# Fitting a helical minibinder to a Triticinae BTB protein

The site on this BTB domain-containing protein from Triticinae is a largely hydrophobic helical surface bordered by tyrosines and arginines. A binder has to cover the nonpolar side chains without crowding them, while accommodating the polar groups around them. All structures and effects described here come from computation, not from experiment.

Target sequence: MQPAVFRALLHFIYTDSLPGGEDEDTEMAQLLLVAADRYAMERLKLVCQSILCKDLNVDTVATTLALADQHNCDELKDGCLEFIEISDTNAMDDVVATQGFKDLKVTCPSLIVDALEKRRKFRKA

Starting binder, 65 residues: NKVKKKTKKEKKKILKRNLRKIPLMLEIFLDVLKNFEDNDDFDEELLQEFIFEVLEFLKFFKKLL

Folding the sequences together gives this model.
Amino acid sequence: MQPAVFRALLHFIYTDSLPGGEDEDTEMAQLLLVAADRYAMERLKLVCQSILCKDLNVDTVATTLALADQHNCDELKDGCLEFIEISDTNAMDDVVATQGFKDLKVTCPSLIVDALEKRRKFRKA
Amino acid sequence: NKVKKKTKKEKKKILKRNLRKIPLMLEIFLDVLKNFEDNDDFDEELLQEFIFEVLEFLKFFKKLL
Repeated sequence: MQPAVFRALLHFIYTDSLPGGEDEDTEMAQLLLVAADRYAMERLKLVCQSILCKDLNVDTVATTLALADQHNCDELKDGCLEFIEISDTNAMDDVVATQGFKDLKVTCPSLIVDALEKRRKFRKA
Repeated sequence: NKVKKKTKKEKKKILKRNLRKIPLMLEIFLDVLKNFEDNDDFDEELLQEFIFEVLEFLKFFKKLL
């Protein structure tokens, strides 16, 4: 665990808030989501999901989708799948090029198949 | 003596609300310490950063009591 993550966890325990509030960056919010799930910090887990959902983009969506699936964040998972479903061709090319997407192809290929099938149906309607 | 009873009830309520904070902090810190034990490389400065955060948390918790 990085000291910055530990500091944020302890700050949340005694204040019920994050040092940056809703302005935490995506990488920190992802790390805090994993930690919040590990230590059963349900309020922090919800806060992290809100931040990640608000900040979804082509660079983050695949990694966030994998975390949402692994940590049972159903609403965040659906948000990631919707982002991919409605992305135009240029955005989808950027998503596919990310390391997060490449990792997801190895770790959970069925999730990719589901996302691409929903996207295929959406773009033909 | 209602004022004293209300004050004791309020203190107990605050203590009960905060009672789980120390065990949770200790659970997280124990995992940190296990990672140091599992590493061949001793990083004293990194360990001091974690210990500092625990000390600041305990100072804050003491003020709540």

In the starting model, two binder helices lie against the target. Helix 1 reaches target Tyr39 and Met41, helix 2 reaches target Pro3 and Arg7, and both meet target Phe6, Leu10, Ile13 and Tyr14. Every mutation is in the binder, and each variant is compared with the parent, the best design so far.

## L46I, F50M and F60V

Our model estimates that L46I, F50M and F60V together leave binding about the same. Ile46 still touches target Pro3, and Val60 target Tyr14. Met50 gives up target Gln2 but keeps Pro3 and Phe6, so a flexible sulfur-containing chain seems able to stand in for the ring. The parent stays.

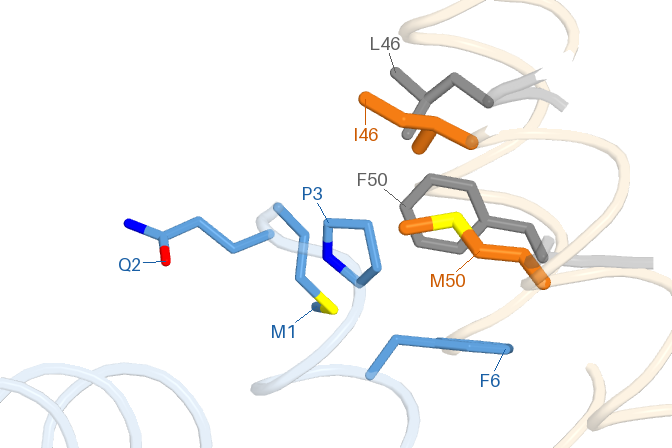
F50M and L46I near target Gln2, Pro3 and Phe6, with old side chains gray, new ones orange and target residues blue. Dashes in these pictures mark polar contacts in a single prediction; the description keeps to bonds found in a majority of the models.

## D43S, E53T and F57Y

The binder receives D43S, E53T and F57Y, and the predicted outcome is a steep decline. Thr53 still packs on target Phe6 and Arg7 and adds Leu10, but it cannot replace glutamate's salt bridge to Arg7, a plausible cost. Tyr57 trades target Ile13 for His11, while loop position 43 has no steady contact either way.

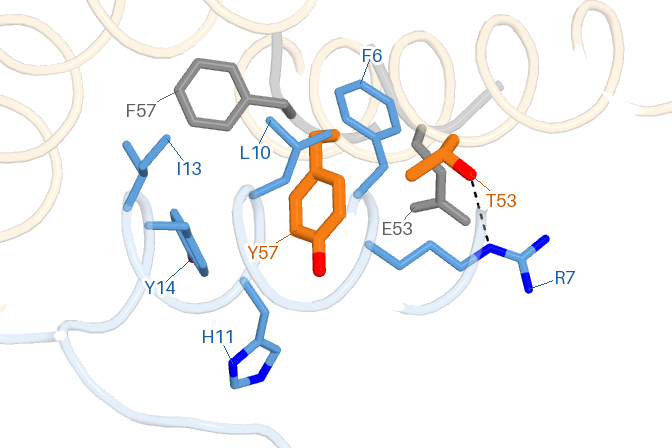
F57Y and E53T beside target Phe6, Arg7, Leu10, His11, Ile13 and Tyr14.

## E27V, F50W and F57Y

If E27V, F50W and F57Y are introduced, the computed verdict is severe impairment. The model cannot place this variant reliably, so its contacts are unknown. Tryptophan may be too bulky where binder Phe50 meets target Pro3 and Phe6, but no single mutation can be blamed.

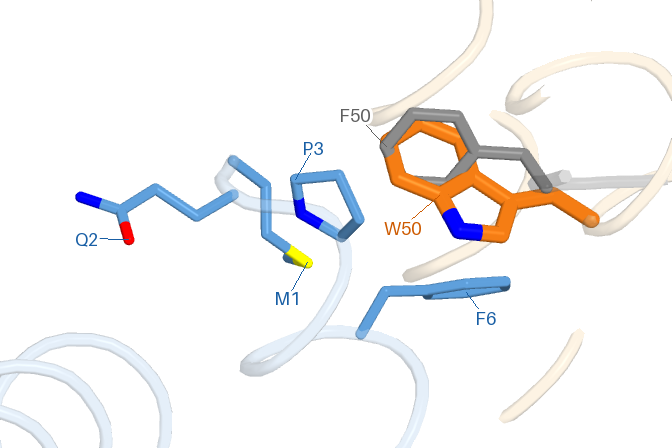
F50W near target Met1, Gln2, Pro3 and Phe6.

## K21M, L24K and F29S

The combination of K21M, L24K and F29S is likely a major setback. Lys24 hydrogen-bonds to the backbone of target Tyr39 but abandons Ile13 and Met41, which leucine covers. Met21 loses target Tyr14, and Ser29 only grazes target Phe6. One new polar bond apparently cannot repay this much lost packing along helix 1.

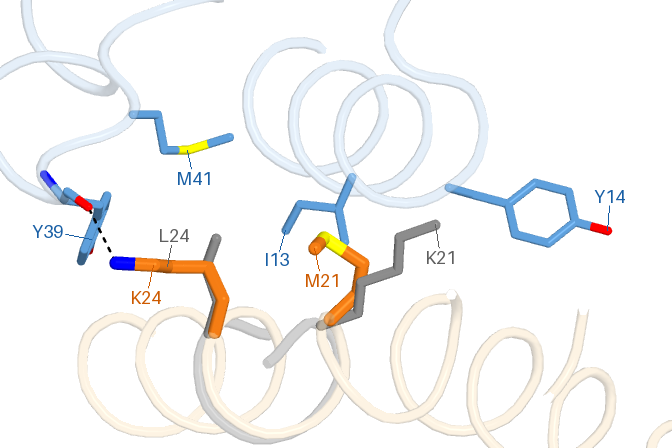
L24K and K21M with target Ile13, Tyr14, Tyr39 and Met41.

## M25V and F57Y

Our model estimates that M25V with F57Y makes little difference to binding. Tyr57 keeps only target Tyr14, releasing Leu10 and Ile13, while Val25 holds Leu10 and picks up Ile13. One helix may be covering what the other leaves open. The parent is unchanged.

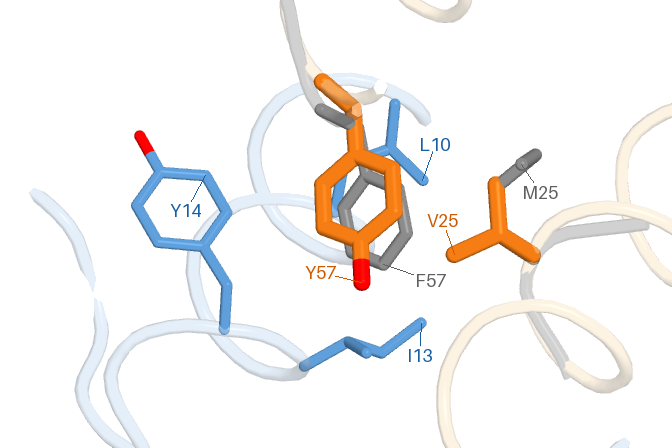
F57Y and M25V beside target Leu10, Ile13 and Tyr14.

## K21R, F57L and F60M

With K21R, F57L and F60M in place, predicted binding falls sharply. Arg21 forms a salt bridge with target Asp16 but leaves Tyr14. Leu57 no longer reaches target Leu10 or Ile13, and Met60 makes no steady contact. Target Arg7 also switches partners, from binder Glu53 to Glu49. Thinner cover around target Tyr14 and Leu10 may outweigh the new charge pair.

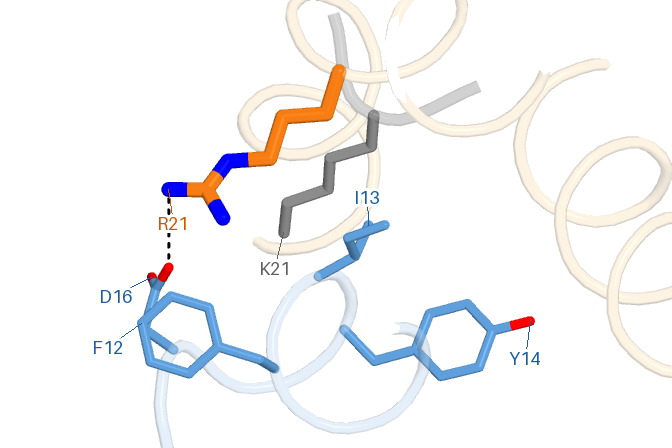
K21R near target Ile13, Tyr14 and Asp16.

## I28Y, V32M and E53Y

Introducing I28Y, V32M and E53Y is expected to impair binding badly, and no dependable complex emerges. In the parent, Ile28 nestles among target Met1, Phe6, Leu9 and Tyr39, with binder Val32 alongside. Enlarging both could overfill this space, and Tyr53 also removes the charge facing target Arg7.

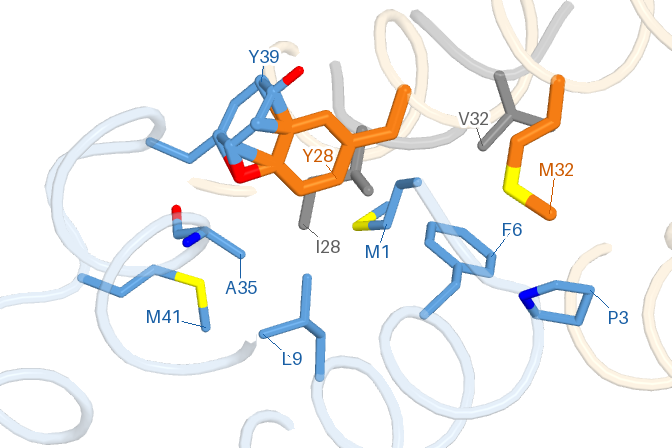
I28Y and V32M among target Met1, Phe6, Leu9 and Tyr39.

## V32N and E53W

V32N with E53W is likely a large step backward. The binder's position is too uncertain to read contacts from. Asparagine puts a polar amide where valine touches target Met1 and Phe6, and tryptophan puts a large neutral ring in place of the salt bridge to target Arg7. Either could be responsible.

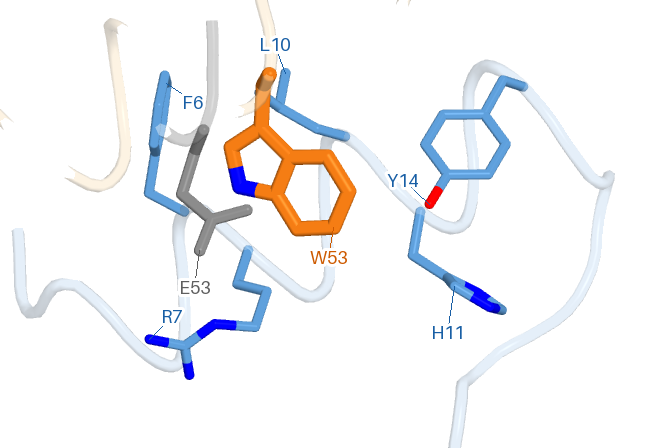
E53W laid onto the parent's pose, near target Phe6, Arg7 and Leu10.

## E27R and N35S

Our model estimates that E27R and N35S leave binding essentially unchanged. Arg27 packs on target Tyr39, as glutamate does, and adds a hydrogen bond to the backbone of target Arg38. Ser35 loses a marginal touch on target Met1. Tolerance of a charge reversal suggests that packing matters more than charge at position 27. Neither mutation is kept.

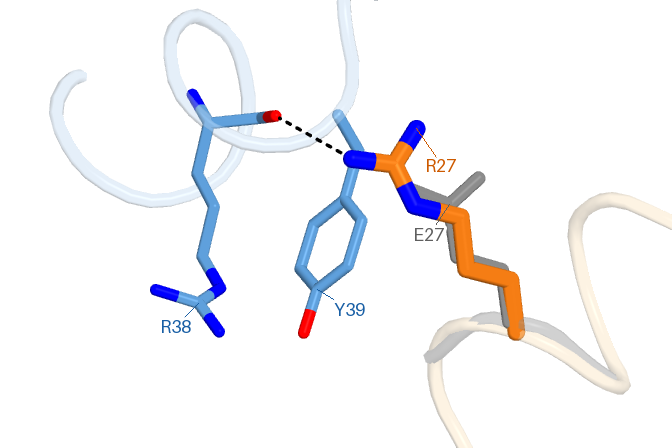
E27R beside target Arg38 and Tyr39.

## N35E, F57Y and F60L

The binder receives N35E, F57Y and F60L, and the predicted outcome is an improvement. Glu35, longer than asparagine, hydrogen-bonds to the backbone of target Met1. Tyr57 loses target Ile13 but keeps Leu10 and Tyr14, and its hydroxyl allows a bond to the backbone of target His11. Leu60 maintains the packing on Tyr14.

Added polar anchors with little loss of nonpolar cover could explain the gain. F57Y also appears in unchanged and poorer variants, so the credit belongs to the set. All three mutations enter the parent.

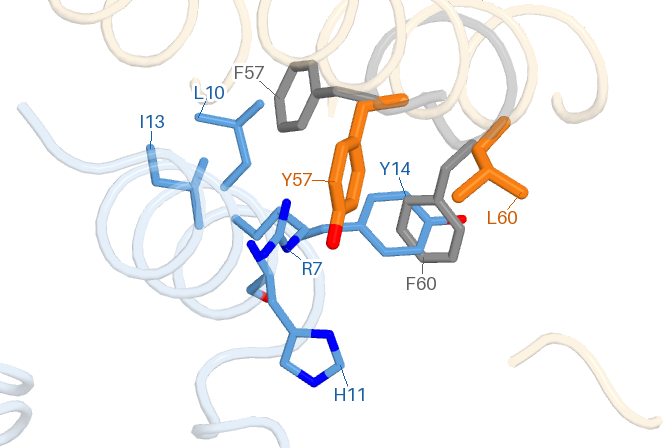
F57Y and F60L with target Leu10, His11, Ile13 and Tyr14.

## I28T and F50P

If I28T and F50P are introduced, the computed verdict is a heavy loss of binding, with no trustworthy placement on the target. Both positions face target Phe6 in the parent. Threonine is smaller and more polar than isoleucine, while proline removes a ring and probably distorts helix 2.

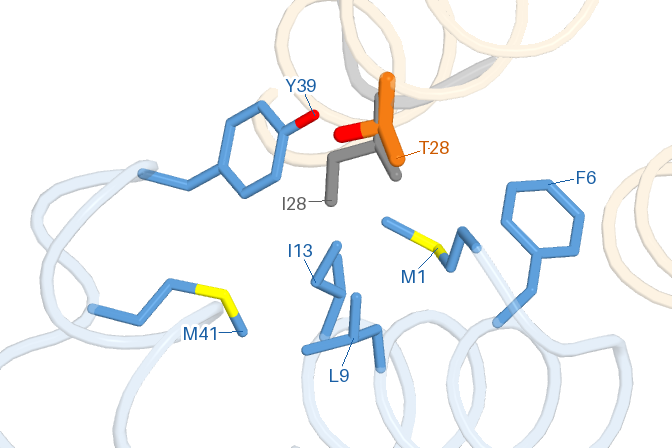
I28T laid onto the parent's pose, among target Met1, Phe6, Leu9 and Tyr39.

## F50D and V54Y

F50D with V54Y is likely a serious setback. Asp50 gains a salt bridge to target Arg7 but loses Gln2 and Pro3. Tyr54 meets target Leu10 instead of Phe6, and binder Glu53 also leaves Phe6. The bond from binder Tyr57 to target His11 disappears too. A charge pair seems a poor exchange for close nonpolar packing here.

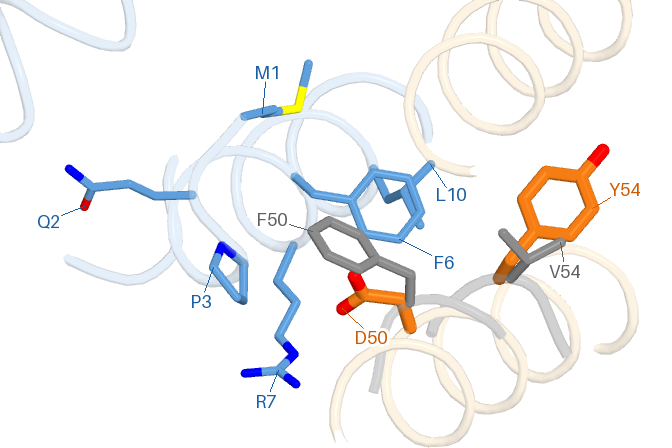
F50D and V54Y near target Pro3, Phe6, Arg7 and Leu10.

## D31A and L60V

Our model estimates that D31A and L60V greatly diminish binding. Binder Asp31 forms a salt bridge with target Arg38 and a hydrogen bond with target Tyr39, and alanine can make neither. Val60 still touches target Tyr14, although binder Tyr57 loses its hold on Tyr14 and His11. Valine at 60 is tolerated in an earlier variant, making D31A the likelier cause.

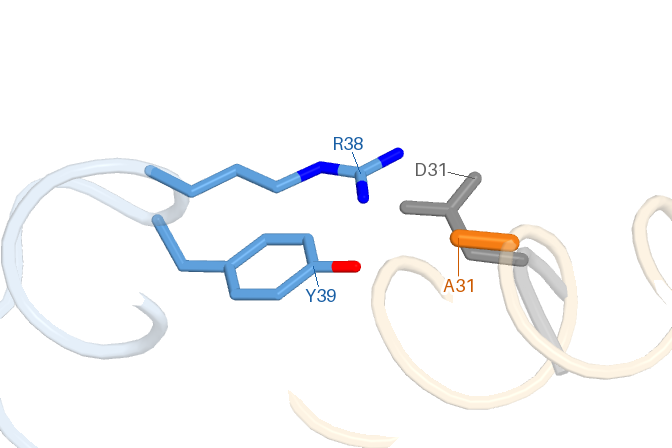
D31A facing target Arg38 and Tyr39.

## E27F and F61L

With E27F and F61L in place, predicted binding improves. Phe27 packs on target Tyr39, offering a ring in place of a carboxylate, and Leu61 stays on target Tyr14. Binder Arg17 takes over from Lys21 in bonding to the Tyr14 backbone, binder Asn18 packs on Tyr14, and Tyr57 regains target Ile13.

Binder Ile28 and Val32 lose target Met1 and Phe6, respectively. The benefit could come from aromatic packing, from the resettling around Tyr14, or from both. This variant becomes the parent.

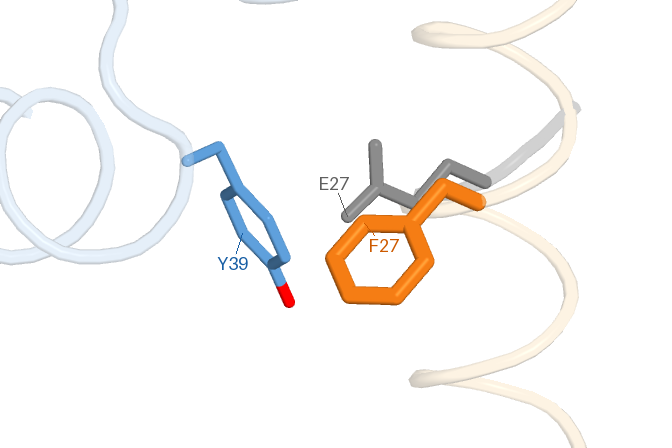
E27F against target Tyr39.

## F29Y and N39D

Introducing F29Y and N39D is expected to weaken binding greatly. Binder position 39 lies in a loop and has no steady contact before or after. Tyr29 barely reaches target Phe6, and binder Arg17 and Asn18 lose target Tyr14. The added hydroxyl may disturb how the helices sit, though an indirect effect from the loop remains possible.

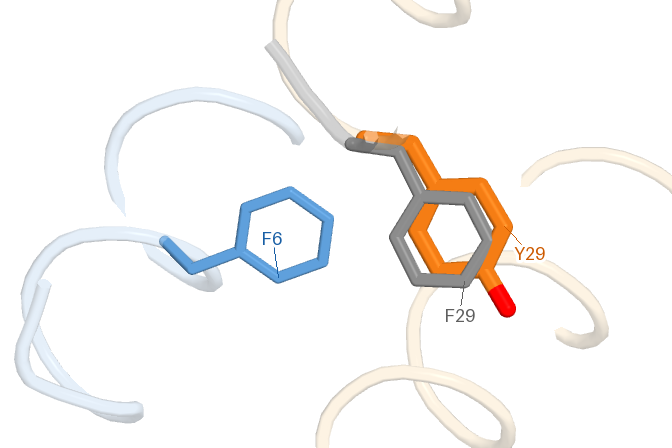
F29Y beside target Phe6.

## I28L and F50L

I28L with F50L is likely a major setback, and the model finds no convincing arrangement for the complex. Both replacements are hydrophobic, which points to shape. Leucine branches differently from the isoleucine against target Phe6, Leu9 and Tyr39, and is shorter than the phenylalanine spanning target Met1, Gln2, Pro3 and Phe6.

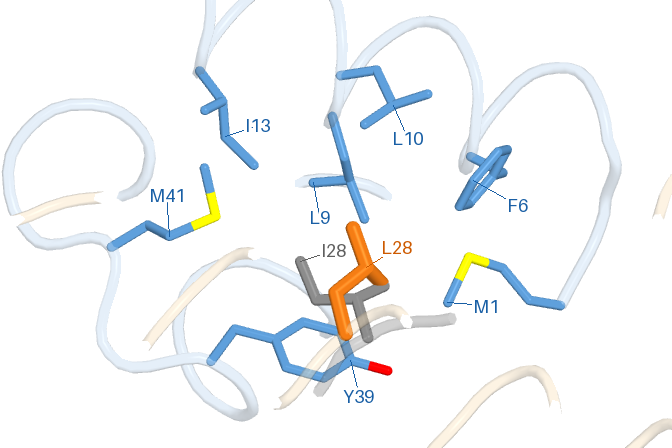
I28L among target Phe6, Leu9 and Tyr39.

## R17M, F27W and V54G

Our model estimates that R17M, F27W and V54G strongly diminish binding. Met17 cannot make arginine's hydrogen bond to the backbone of target Tyr14, and binder Asn18 loses Tyr14 as well. Trp27 still packs on target Tyr39. Gly54 scarcely touches target Phe6 and may leave a cavity or loosen helix 2.

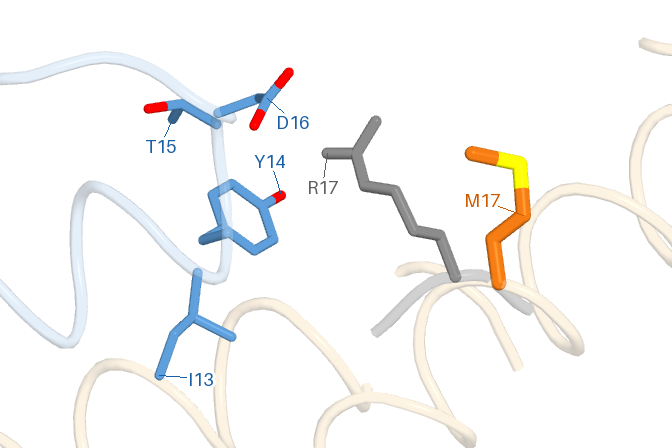
R17M near target Ile13, Tyr14, Thr15 and Asp16.

## R17F, F50K and L60V

The binder receives R17F, F50K and L60V, and the predicted outcome is a steep decline, with no reliable binding geometry. Phe17 has no side-chain donor for the target Tyr14 backbone, Lys50 brings a charge toward target Pro3 and Phe6, and Val60 offers less surface to Tyr14. Their separate costs are unknown.

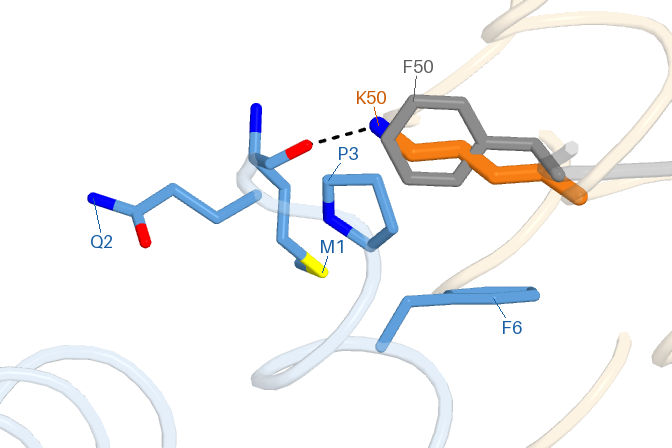
F50K near target Met1, Gln2, Pro3 and Phe6.

## R17M and E53T

If R17M and E53T are introduced, the computed verdict is severe impairment. Met17 again has no steady contact, and although binder Lys21 takes up the bond to the target Tyr14 backbone, Asn18 loses its packing there. Thr53 hydrogen-bonds to target Arg7 but cannot pair with its charge. These substitute bonds appear insufficient, and the parent stands.

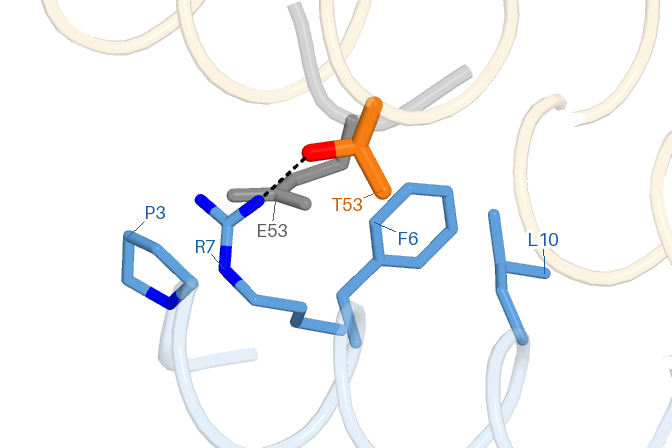
E53T beside target Phe6, Arg7 and Leu10.

## The best design

The best design carries E27F, N35E, F57Y, F60L and F61L. It is predicted to bind far better than the starting binder, and its interface is modelled with confidence. Binder Tyr57 here packs on target Leu10, Ile13 and Tyr14, without the earlier hydrogen bond to His11.

Final sequence: NKVKKKTKKEKKKILKRNLRKIPLMLFIFLDVLKEFEDNDDFDEELLQEFIFEVLEYLKLLKKLL

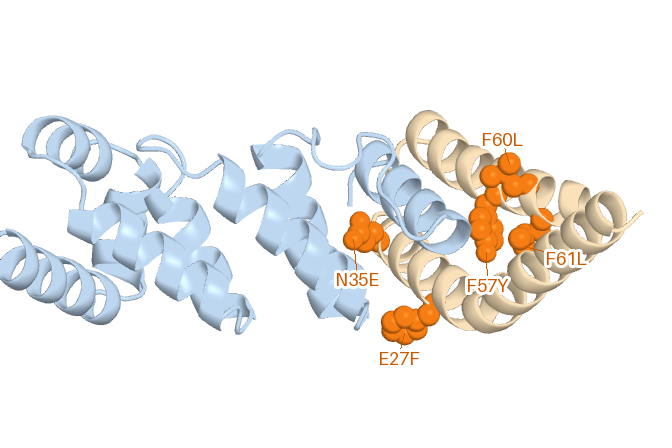
The whole final complex, with the target pale blue, the binder pale orange and side chains that differ from the start as orange spheres.

## What this target wants

Because mutations are always tested in groups, single-position preferences are inferences. The predictions favor a closely fitted hydrophobic center around target Phe6, formed by binder Ile28, Phe29, Phe50 and Val54. Methionine is tolerated at 50, but every other replacement at these positions occurs in a variant with much weaker predicted binding. Binder Leu24 and Met25 extend this cover over target Met41, Ile13 and Leu10.

Toward target Tyr14, the predictions favor an aromatic residue at binder position 57 and leucines at 60 and 61. Against target Tyr39, they favor phenylalanine at 27 in combination with Leu61.

At the rim, the favored binder has Asp31 paired with target Arg38 and Tyr39, Glu53 paired with target Arg7, and backbone hydrogen bonds from Glu35 to target Met1 and from Arg17 to target Tyr14. The changes to avoid are removing these polar anchors, putting charge, proline, glycine or extra bulk into the hydrophobic center, and giving up established packing to gain a new salt bridge.